Substitutions in a nanobody directed at the Prp protease

How does a protein grip a surface made largely of side chains that are comfortable in water? The site here, on the ribosomal processing cysteine protease Prp from Clostridiaceae, spans a helix, the loop after it and neighboring strands, where amides and charged groups mingle with exposed isoleucines. A binder has to cover nonpolar carbon while compensating the polar groups it takes away from solvent.

The target sequence is: MINIVFTKKHNCFVSFNINGHAGFSEEGYDVVCSAVSALAYTFANGITEIVGANAEISICDGFLSLDLKNEAVSNIEKCQILMKTMLSGMQNMEINYGDYIKVEIEEVQ

The starting nanobody (VHH), of 115 residues, is: QVQLQESGGGLVQAGGSLRLSCAVSGISFSDAFMYWYRQAPGKQRELVAIISTKGITNYADSAKGRFTISRDNTKNTVYLQMDNLKPEDTAVYYCNAINVEGQYWGQGTQVTVSS

Folding the sequences together gives this model.
């Protein structure tokens, strides 16, 4: 199960976390993991390279995190279209691969 | 304020049918993905069905062929038609919505299937 969690603070998306439970079978490449990764890296690049926001990014085996909580409000606001588009894309992945993907939104104070 | 209100639960004999409804207010319903979950006593909450904003559906293996999720955007309501009910379908059924504004849960409706 790949868990995709977006975090909202004060009506703005400020982070996403992707944590995968990848299978280790050599018979099947996990196409779902590849598709999620491709979307996630595309939107992370949009945030860091196109908007130019200073995002905290962590990458480990089966884990990708992007965090804007220390970024200026004006740059966080510029990222909202990208964050919302990523959410929509991940939900469309979830509908097609609902046995493998779970999308959630967490609200913090 | 956002409200998700489930209804249509109750007691039914095995082999019977129920139709659950979830009325949604306070968010843009047409932009929300809608979900049905269920939780049996002592078990983790599990996904039952998903319906996208465009009406595309997906079902858990336990629901395939027996349950049908649908939505009516004019009434801001999502439905779960449950046919050929079994005692193992006994659970509290929860409505869940995710749109770009957030994630929201209903309070649940009890479904009890007697043998």
């Amino acid at each position: 199960m790949i868990n995709i969690v977006f975090t909202k603070k004060h009506n703005c998306f400020v982070s996403f976390n992707i944590n995968g439970h990848a299978g280790f079978s050599e018979e099947g490449y996990d196409v779902v993991c590849s598709a999620v990764s491709a979307l996630a890296y595309t939107f992370a690049n949009g945030i860091t390279e196109i908007v130019g926001a200073n995002a905290e990014i962590s990458i480990c085996d089966g884990f990708l995190s992007l965090d804007l909580k220390n970024e200026a409000v004006s740059n966080i606001e510029k990222c909202q279209i990208l964050m919302k588009t990523m959410l929509s894309g991940m939900q469309n992945m979830e509908i097609n691969y609902g046995d493998y993907i779970k999308v959630e939104i967490e609200e913090v104070q | 304020q956002v409200q998700l209100q489930e209804s249509g639960g109750g007691l039914v004999q095995a082999g019977g049918s129920l139709r659950l409804s979830c009325a949604v207010s306070g968010i843009s319903f047409s932009d929300a993905f809608m979900y049905w979950y269920r939780q049996a006593p002592g078990k983790q909450r599990e996904l039952v069905a998903i319906i996208s904003t465009k009406g595309i559906t997906n079902y858990a293996d336990s629901a395939k062929g027996r349950f049908t999720i649908s939505r009516d955007n004019t009434k801001n309501t999502v439905y779960l038609q449950m046919d050929n009910l079994k005692p193992e379908d006994t659970a509290v059924y929860y409505c869940n919505a995710i749109n770009v504004e957030g994630q929201y849960w209903g309070q649940g409706t009890q479904v009890t299937v007697s043998s």

Residues are numbered sequentially along each chain, without an antibody numbering scheme. All structures and binding changes come from a model's assessment of each variant's interface, and none is measured. Each mutant is built on, and compared with, the reference: the best design so far, initially the starting nanobody.

The first mutant is Ser52Ile, in CDR2, where the serine only grazes the target's Ile95. It is predicted to bind far worse, and the model cannot place it on the target with confidence. Pairing two isoleucines looks attractive, but there may be too little room for a larger side chain.

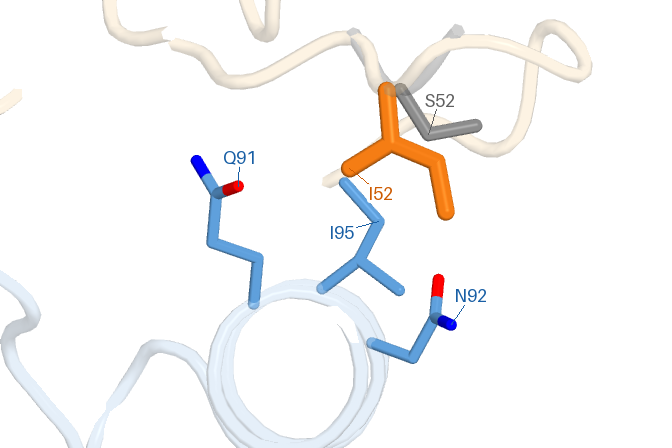
Ser52Ile overlaid on the reference pose near the target's Gln91, Asn92 and Ile95, with the old side chain gray, the new one orange and target residues blue. In every panel, a dashed line is a polar contact in that particular model; the description keeps to bonds found in a majority of the models.

Gln103Arg changes a CDR3 glutamine that hydrogen-bonds to the backbone of the target's Ile105. The substitution is expected to reduce affinity sharply. No reliable binding mode emerges, perhaps because the longer, cationic arginine cannot keep that bond to the strand.

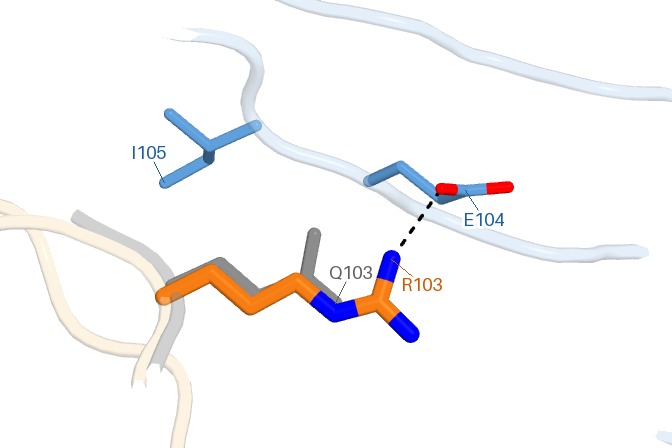
Gln103Arg beside the target's Glu104 and Ile105.

In CDR2, Asn58 rests against the target's Ile95 and hydrogen-bonds to its backbone. Asn58Met is predicted to be strongly deleterious, and the geometry of the complex becomes uncertain. Methionine offers nonpolar surface but no side-chain hydrogen-bond donor, which probably matters beside exposed backbone at the end of a helix.

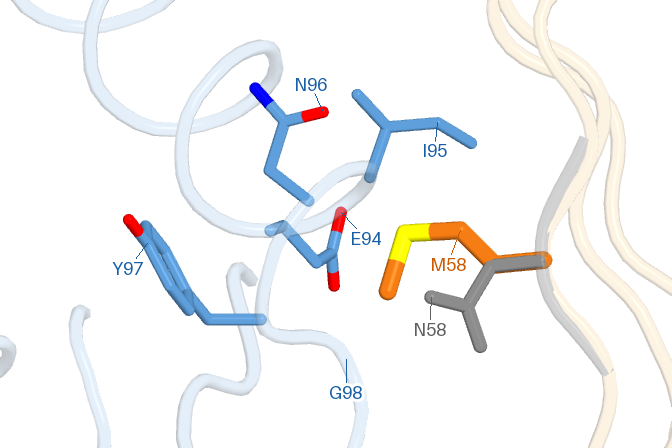
Asn58Met superimposed on the reference pose, with target residues Glu94 through Gly98.

Gln103Val returns to the CDR3 residue bonded to the backbone of the target's Ile105. This mutant is predicted to bind much worse, with no dependable placement. Valine's side chain cannot form hydrogen bonds, and any packing it might offer the isoleucine seems a poor exchange.

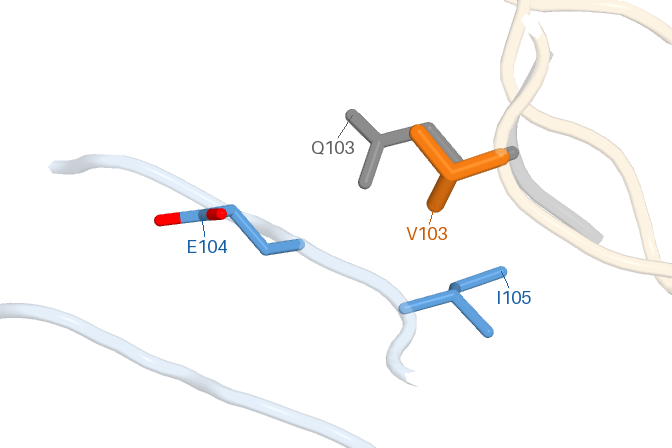
Gln103Val set on the reference pose, next to the target's Glu104 and Ile105.

Asn58Arg replaces the asparagine that touches the target's Ile95 and bonds to its backbone. It is expected to enhance affinity and becomes the reference. Arginine keeps both interactions and extends along the target, hydrogen-bonding to the Asn96 backbone, lying against Tyr97 and Gly98, and forming a salt bridge with Asp99. The binder's Phe33 also gains contact with the target's Ile95. A long side chain tipped with positively charged donors probably suits this run of backbone carbonyls leading to a carboxylate.

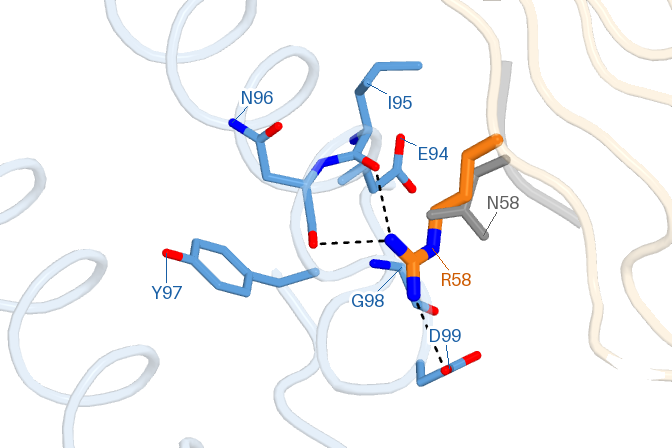
Asn58Arg with target residues Glu94 through Asp99.

Phe33, in CDR1, now covers Gln91, Asn92 and Ile95 on the target helix. Phe33Met is predicted to bind worse than the reference. Methionine still meets Gln91 and Ile95 but loses Asn92, and a backbone hydrogen bond from the binder's Ile98 to the target's Gln91 also disappears. A flexible chain seems to cover this patch less well than a flat ring.

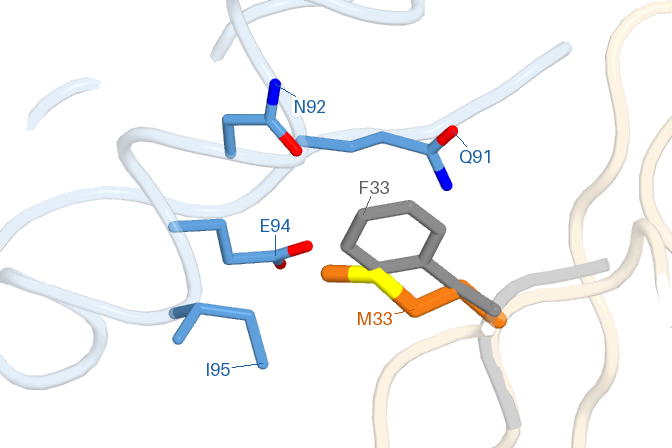
Phe33Met against the target's Gln91, Asn92, Glu94 and Ile95.

Tyr35Asp alters a CDR1 tyrosine that hydrogen-bonds to the target's Gln91 and Glu94 and leans on the latter. A large drop in affinity is expected, and the model settles on no convincing complex. Aspartate is probably too short to make the same bonds, and it brings negative charge toward the glutamate.

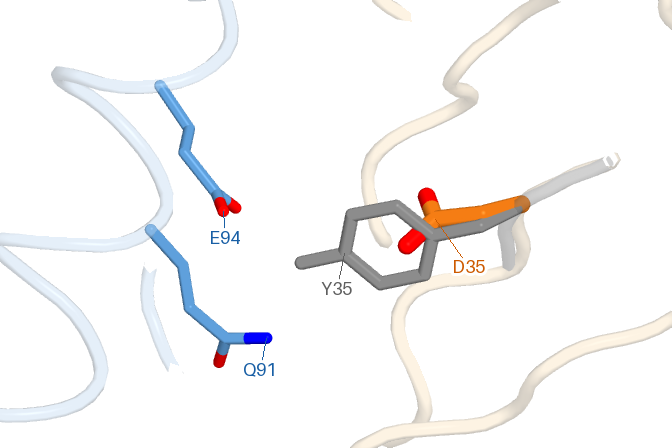
Tyr35Asp overlaid on the reference pose, facing the target's Gln91 and Glu94.

Ile50, in CDR2, sits against the target's Glu94 and Ile95. Ile50Asn is predicted to be highly deleterious. The asparagine keeps contact with Ile95 but no longer reaches Glu94. The likely cost is lost nonpolar packing, together with an amide that finds no hydrogen-bond partner on the target.

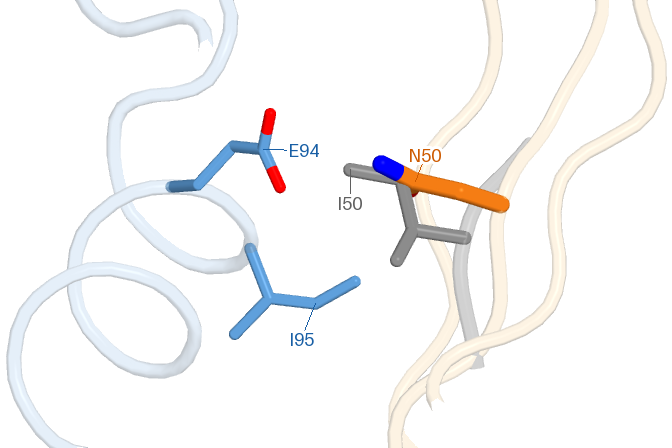
Ile50Asn near the target's Glu94 and Ile95.

Arg58Gln replaces the arginine that runs along the target from Ile95 to its salt bridge with Asp99. The mutant is predicted to bind far worse, and its position on the target is unresolved. Glutamine has neither the charge nor the reach of arginine. Since asparagine does support a bound pose, an amide here may work only at a particular length.

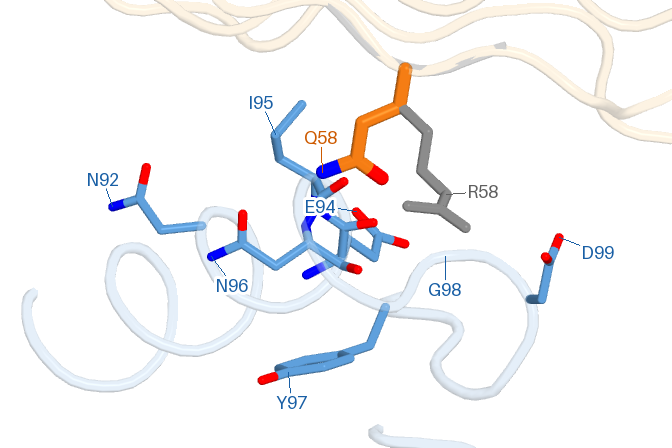
Arg58Gln superimposed on the reference pose, with the target's Asn92 and Glu94 through Asp99.

Tyr35Ala puts a methyl group in place of the side chain bonded to the target's Gln91 and Glu94. It is expected to reduce affinity greatly, and no trustworthy pose is found. Alanine adds no charge, so simply losing the ring and hydroxyl appears sufficient to unsettle the interface.

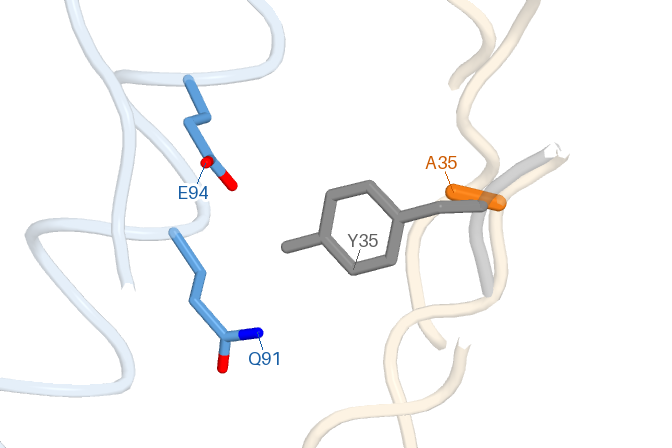
Tyr35Ala set on the reference pose, opposite the target's Gln91 and Glu94.

Phe33Asp exchanges the ring lying over the target's Gln91, Asn92 and Ile95 for a carboxylate. The change is predicted to be severely deleterious, leaving the docking in doubt. Aspartate covers little surface and would probably be costly to strip of water next to an isoleucine.

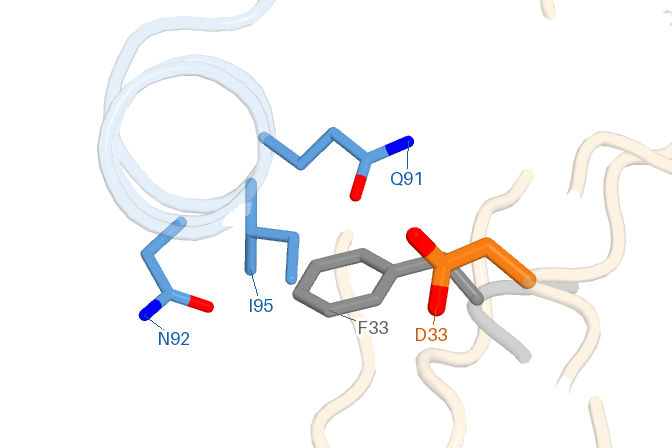
Phe33Asp with the target's Gln91, Asn92 and Ile95.

Ser52Met changes a serine that, in the present reference, rests on the target's Ile95. This mutant is predicted to bind much worse and lacks a well-defined binding mode. Flexible methionine shares the outcome of branched isoleucine, suggesting that size, or loss of the hydroxyl, matters more than shape.

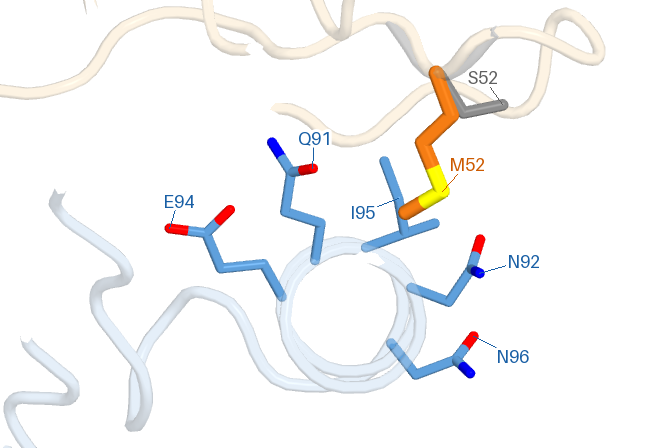
Ser52Met overlaid on the reference pose, near the target's Gln91, Asn92, Glu94, Ile95 and Asn96.

Arg58Val substitutes the residue that bonds to the target backbone at Ile95 and Asn96 and pairs with Asp99. Affinity is expected to fall steeply, and the model gives no assured placement. Short, nonpolar valine can offer none of those polar interactions, consistent with a need for well-positioned donors.

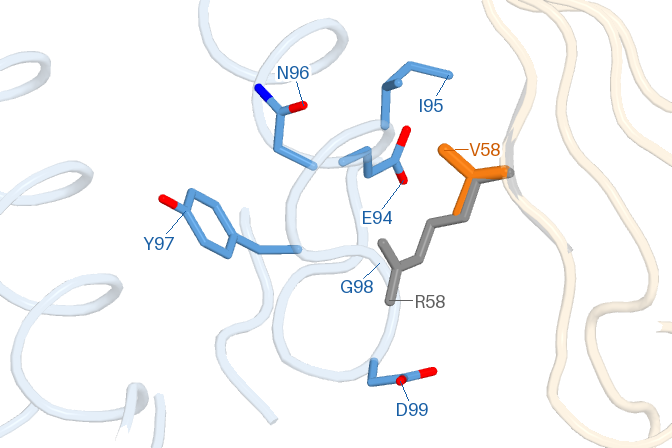
Arg58Val superimposed on the reference pose, along target residues Glu94 through Asp99.

Tyr35Lys puts a positive charge where tyrosine bonds to the target's Gln91 and Glu94 and presses on the glutamate. It is predicted to bind far worse. Lysine does form a salt bridge with Glu94, but the tyrosine's packing and its bond to Gln91 are gone, as is the backbone bond from the binder's Ile98 to that same glutamine. Complementary charge apparently cannot replace a rigid ring that presents its hydroxyl to both partners.

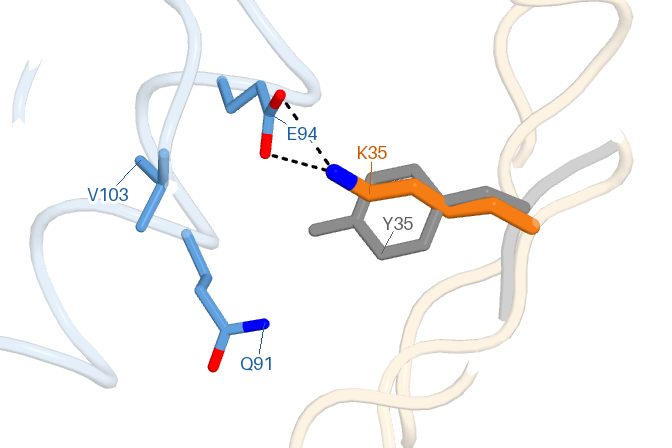
Tyr35Lys among the target's Gln91, Glu94 and Val103.

Tyr35Gly removes the side chain altogether from the position facing the target's Gln91 and Glu94. The substitution is predicted to be strongly deleterious, with no credible bound arrangement. As with alanine, the hydrogen bonds and packing are presumably lost, and glycine may also loosen the binder's backbone.

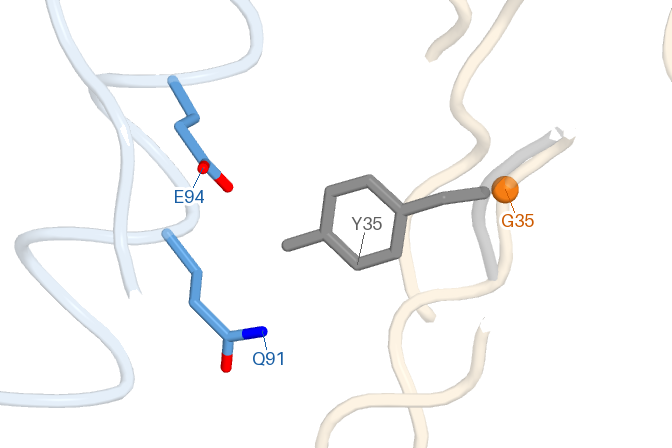
Tyr35Gly set on the reference pose, with the target's Gln91 and Glu94.

Ile56, in CDR2, lies against the target's Ile95. Ile56Ser is predicted to bind better and is carried forward as the reference, together with Arg58. Serine makes only glancing contact with Ile95, and no new interaction appears, so the contacts do not explain the gain. Possibly a smaller, polar residue eases crowding around an isoleucine that other binder side chains already cover.

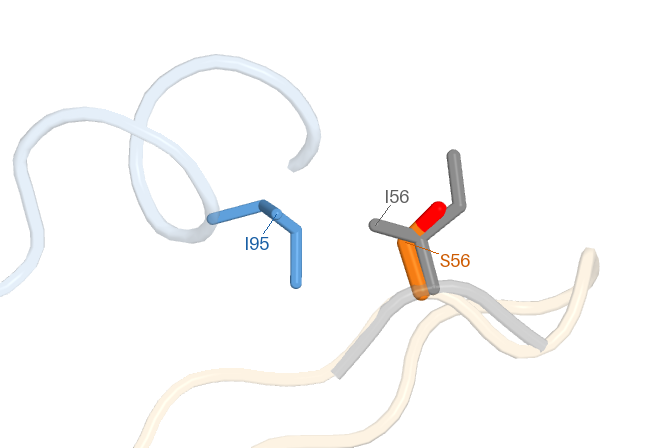
Ile56Ser beside the target's Ile95.

Phe33Arg places a long cationic side chain where the ring meets the target's Gln91, Asn92 and Ile95. It is expected to reduce affinity markedly, and the complex is no longer modelled with confidence. With both charges faring poorly and methionine costing less, this position seems to need nonpolar coverage, best supplied by the ring.

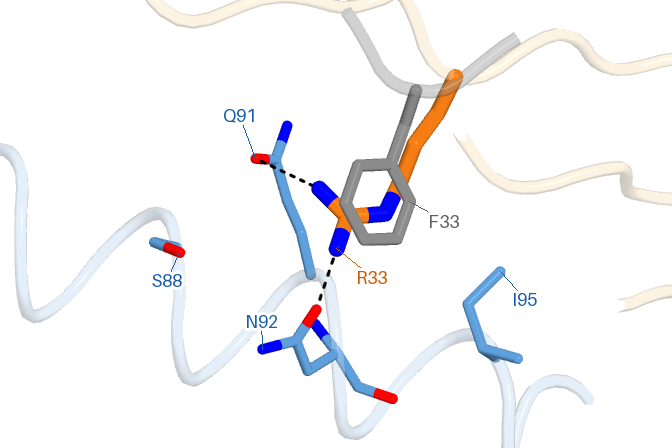
Phe33Arg near the target's Ser88, Gln91, Asn92 and Ile95.

Gln103Asp changes the CDR3 glutamine, which in this reference both touches the target's Ile105 and bonds to its backbone. The substitution is predicted to be beneficial, and the mutant becomes the reference. Aspartate keeps both interactions, while the binder's Val100 gains a backbone hydrogen bond to the target's Lys8. A shorter hydrogen-bond acceptor may seat CDR3 more snugly against the strands. That would also fit the results for arginine and valine, whose side chains cannot accept such a bond.

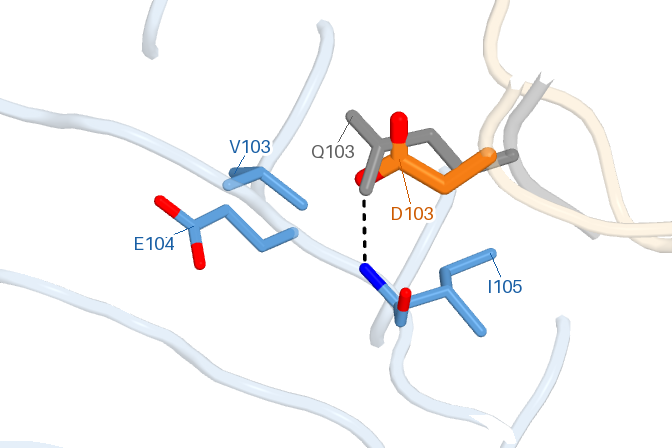
Gln103Asp alongside the target's Val103, Glu104 and Ile105.

Tyr35Asn offers an amide in place of the phenol bonded to the target's Gln91 and Glu94. The mutant is predicted to bind far worse, and its pose is unreliable. Hydrogen-bonding capacity alone seems insufficient without the reach and packing surface of the ring.

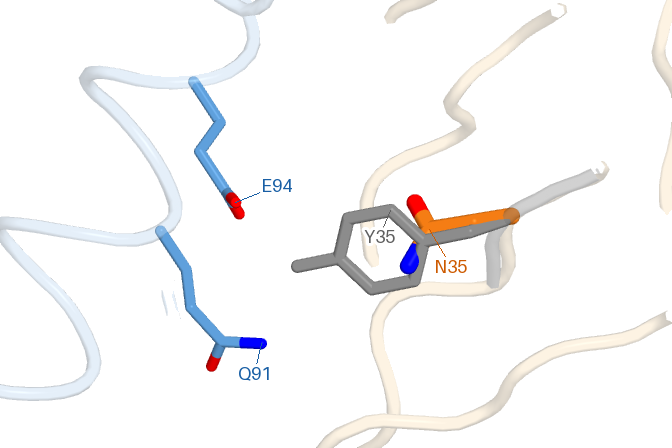
Tyr35Asn overlaid on the reference pose, facing the target's Gln91 and Glu94.

The best design overall carries Ile56Ser, Asn58Arg and Gln103Asp. It is predicted to bind far better than the starting nanobody, with a confidently modelled interface.

Its sequence is: QVQLQESGGGLVQAGGSLRLSCAVSGISFSDAFMYWYRQAPGKQRELVAIISTKGSTRYADSAKGRFTISRDNTKNTVYLQMDNLKPEDTAVYYCNAINVEGDYWGQGTQVTVSS

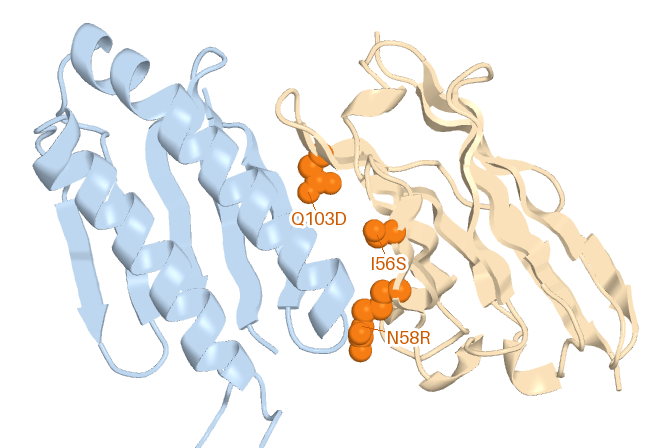
The final complex, with the target pale blue, the binder pale orange and the side chains that differ from the start as orange spheres.

For this target, the predictions favor close coverage of the helix at Gln91, Glu94 and Ile95, with polar anchors on either side. Over the helix, the binder does best with an aromatic ring at position 33, a tyrosine at 35 that both packs and hydrogen-bonds, and nonpolar isoleucine at 50. Serine is preferred at 52 and 56, so extra hydrophobic bulk near the target's Ile95 is not automatically useful.

On one flank, the predictions favor arginine at binder position 58, long enough to bond to the target backbone and reach Asp99. On the other, they favor a short acceptor, aspartate, at binder position 103 against the backbone of the target's Ile105. The binder's Ile98, Val100 and Glu101 add CDR3 contacts, and its framework Asp61 remains near the like-charged target Asp99, but none of these is tested by substitution.

The changes to avoid in the binder, according to the predictions, are charge at 33, an amide at 50, large nonpolar residues at 52, methionine, valine or glutamine at 58, and arginine or valine at 103. Every replacement tried for Tyr35 is also predicted to be strongly deleterious, even one that gains a salt bridge.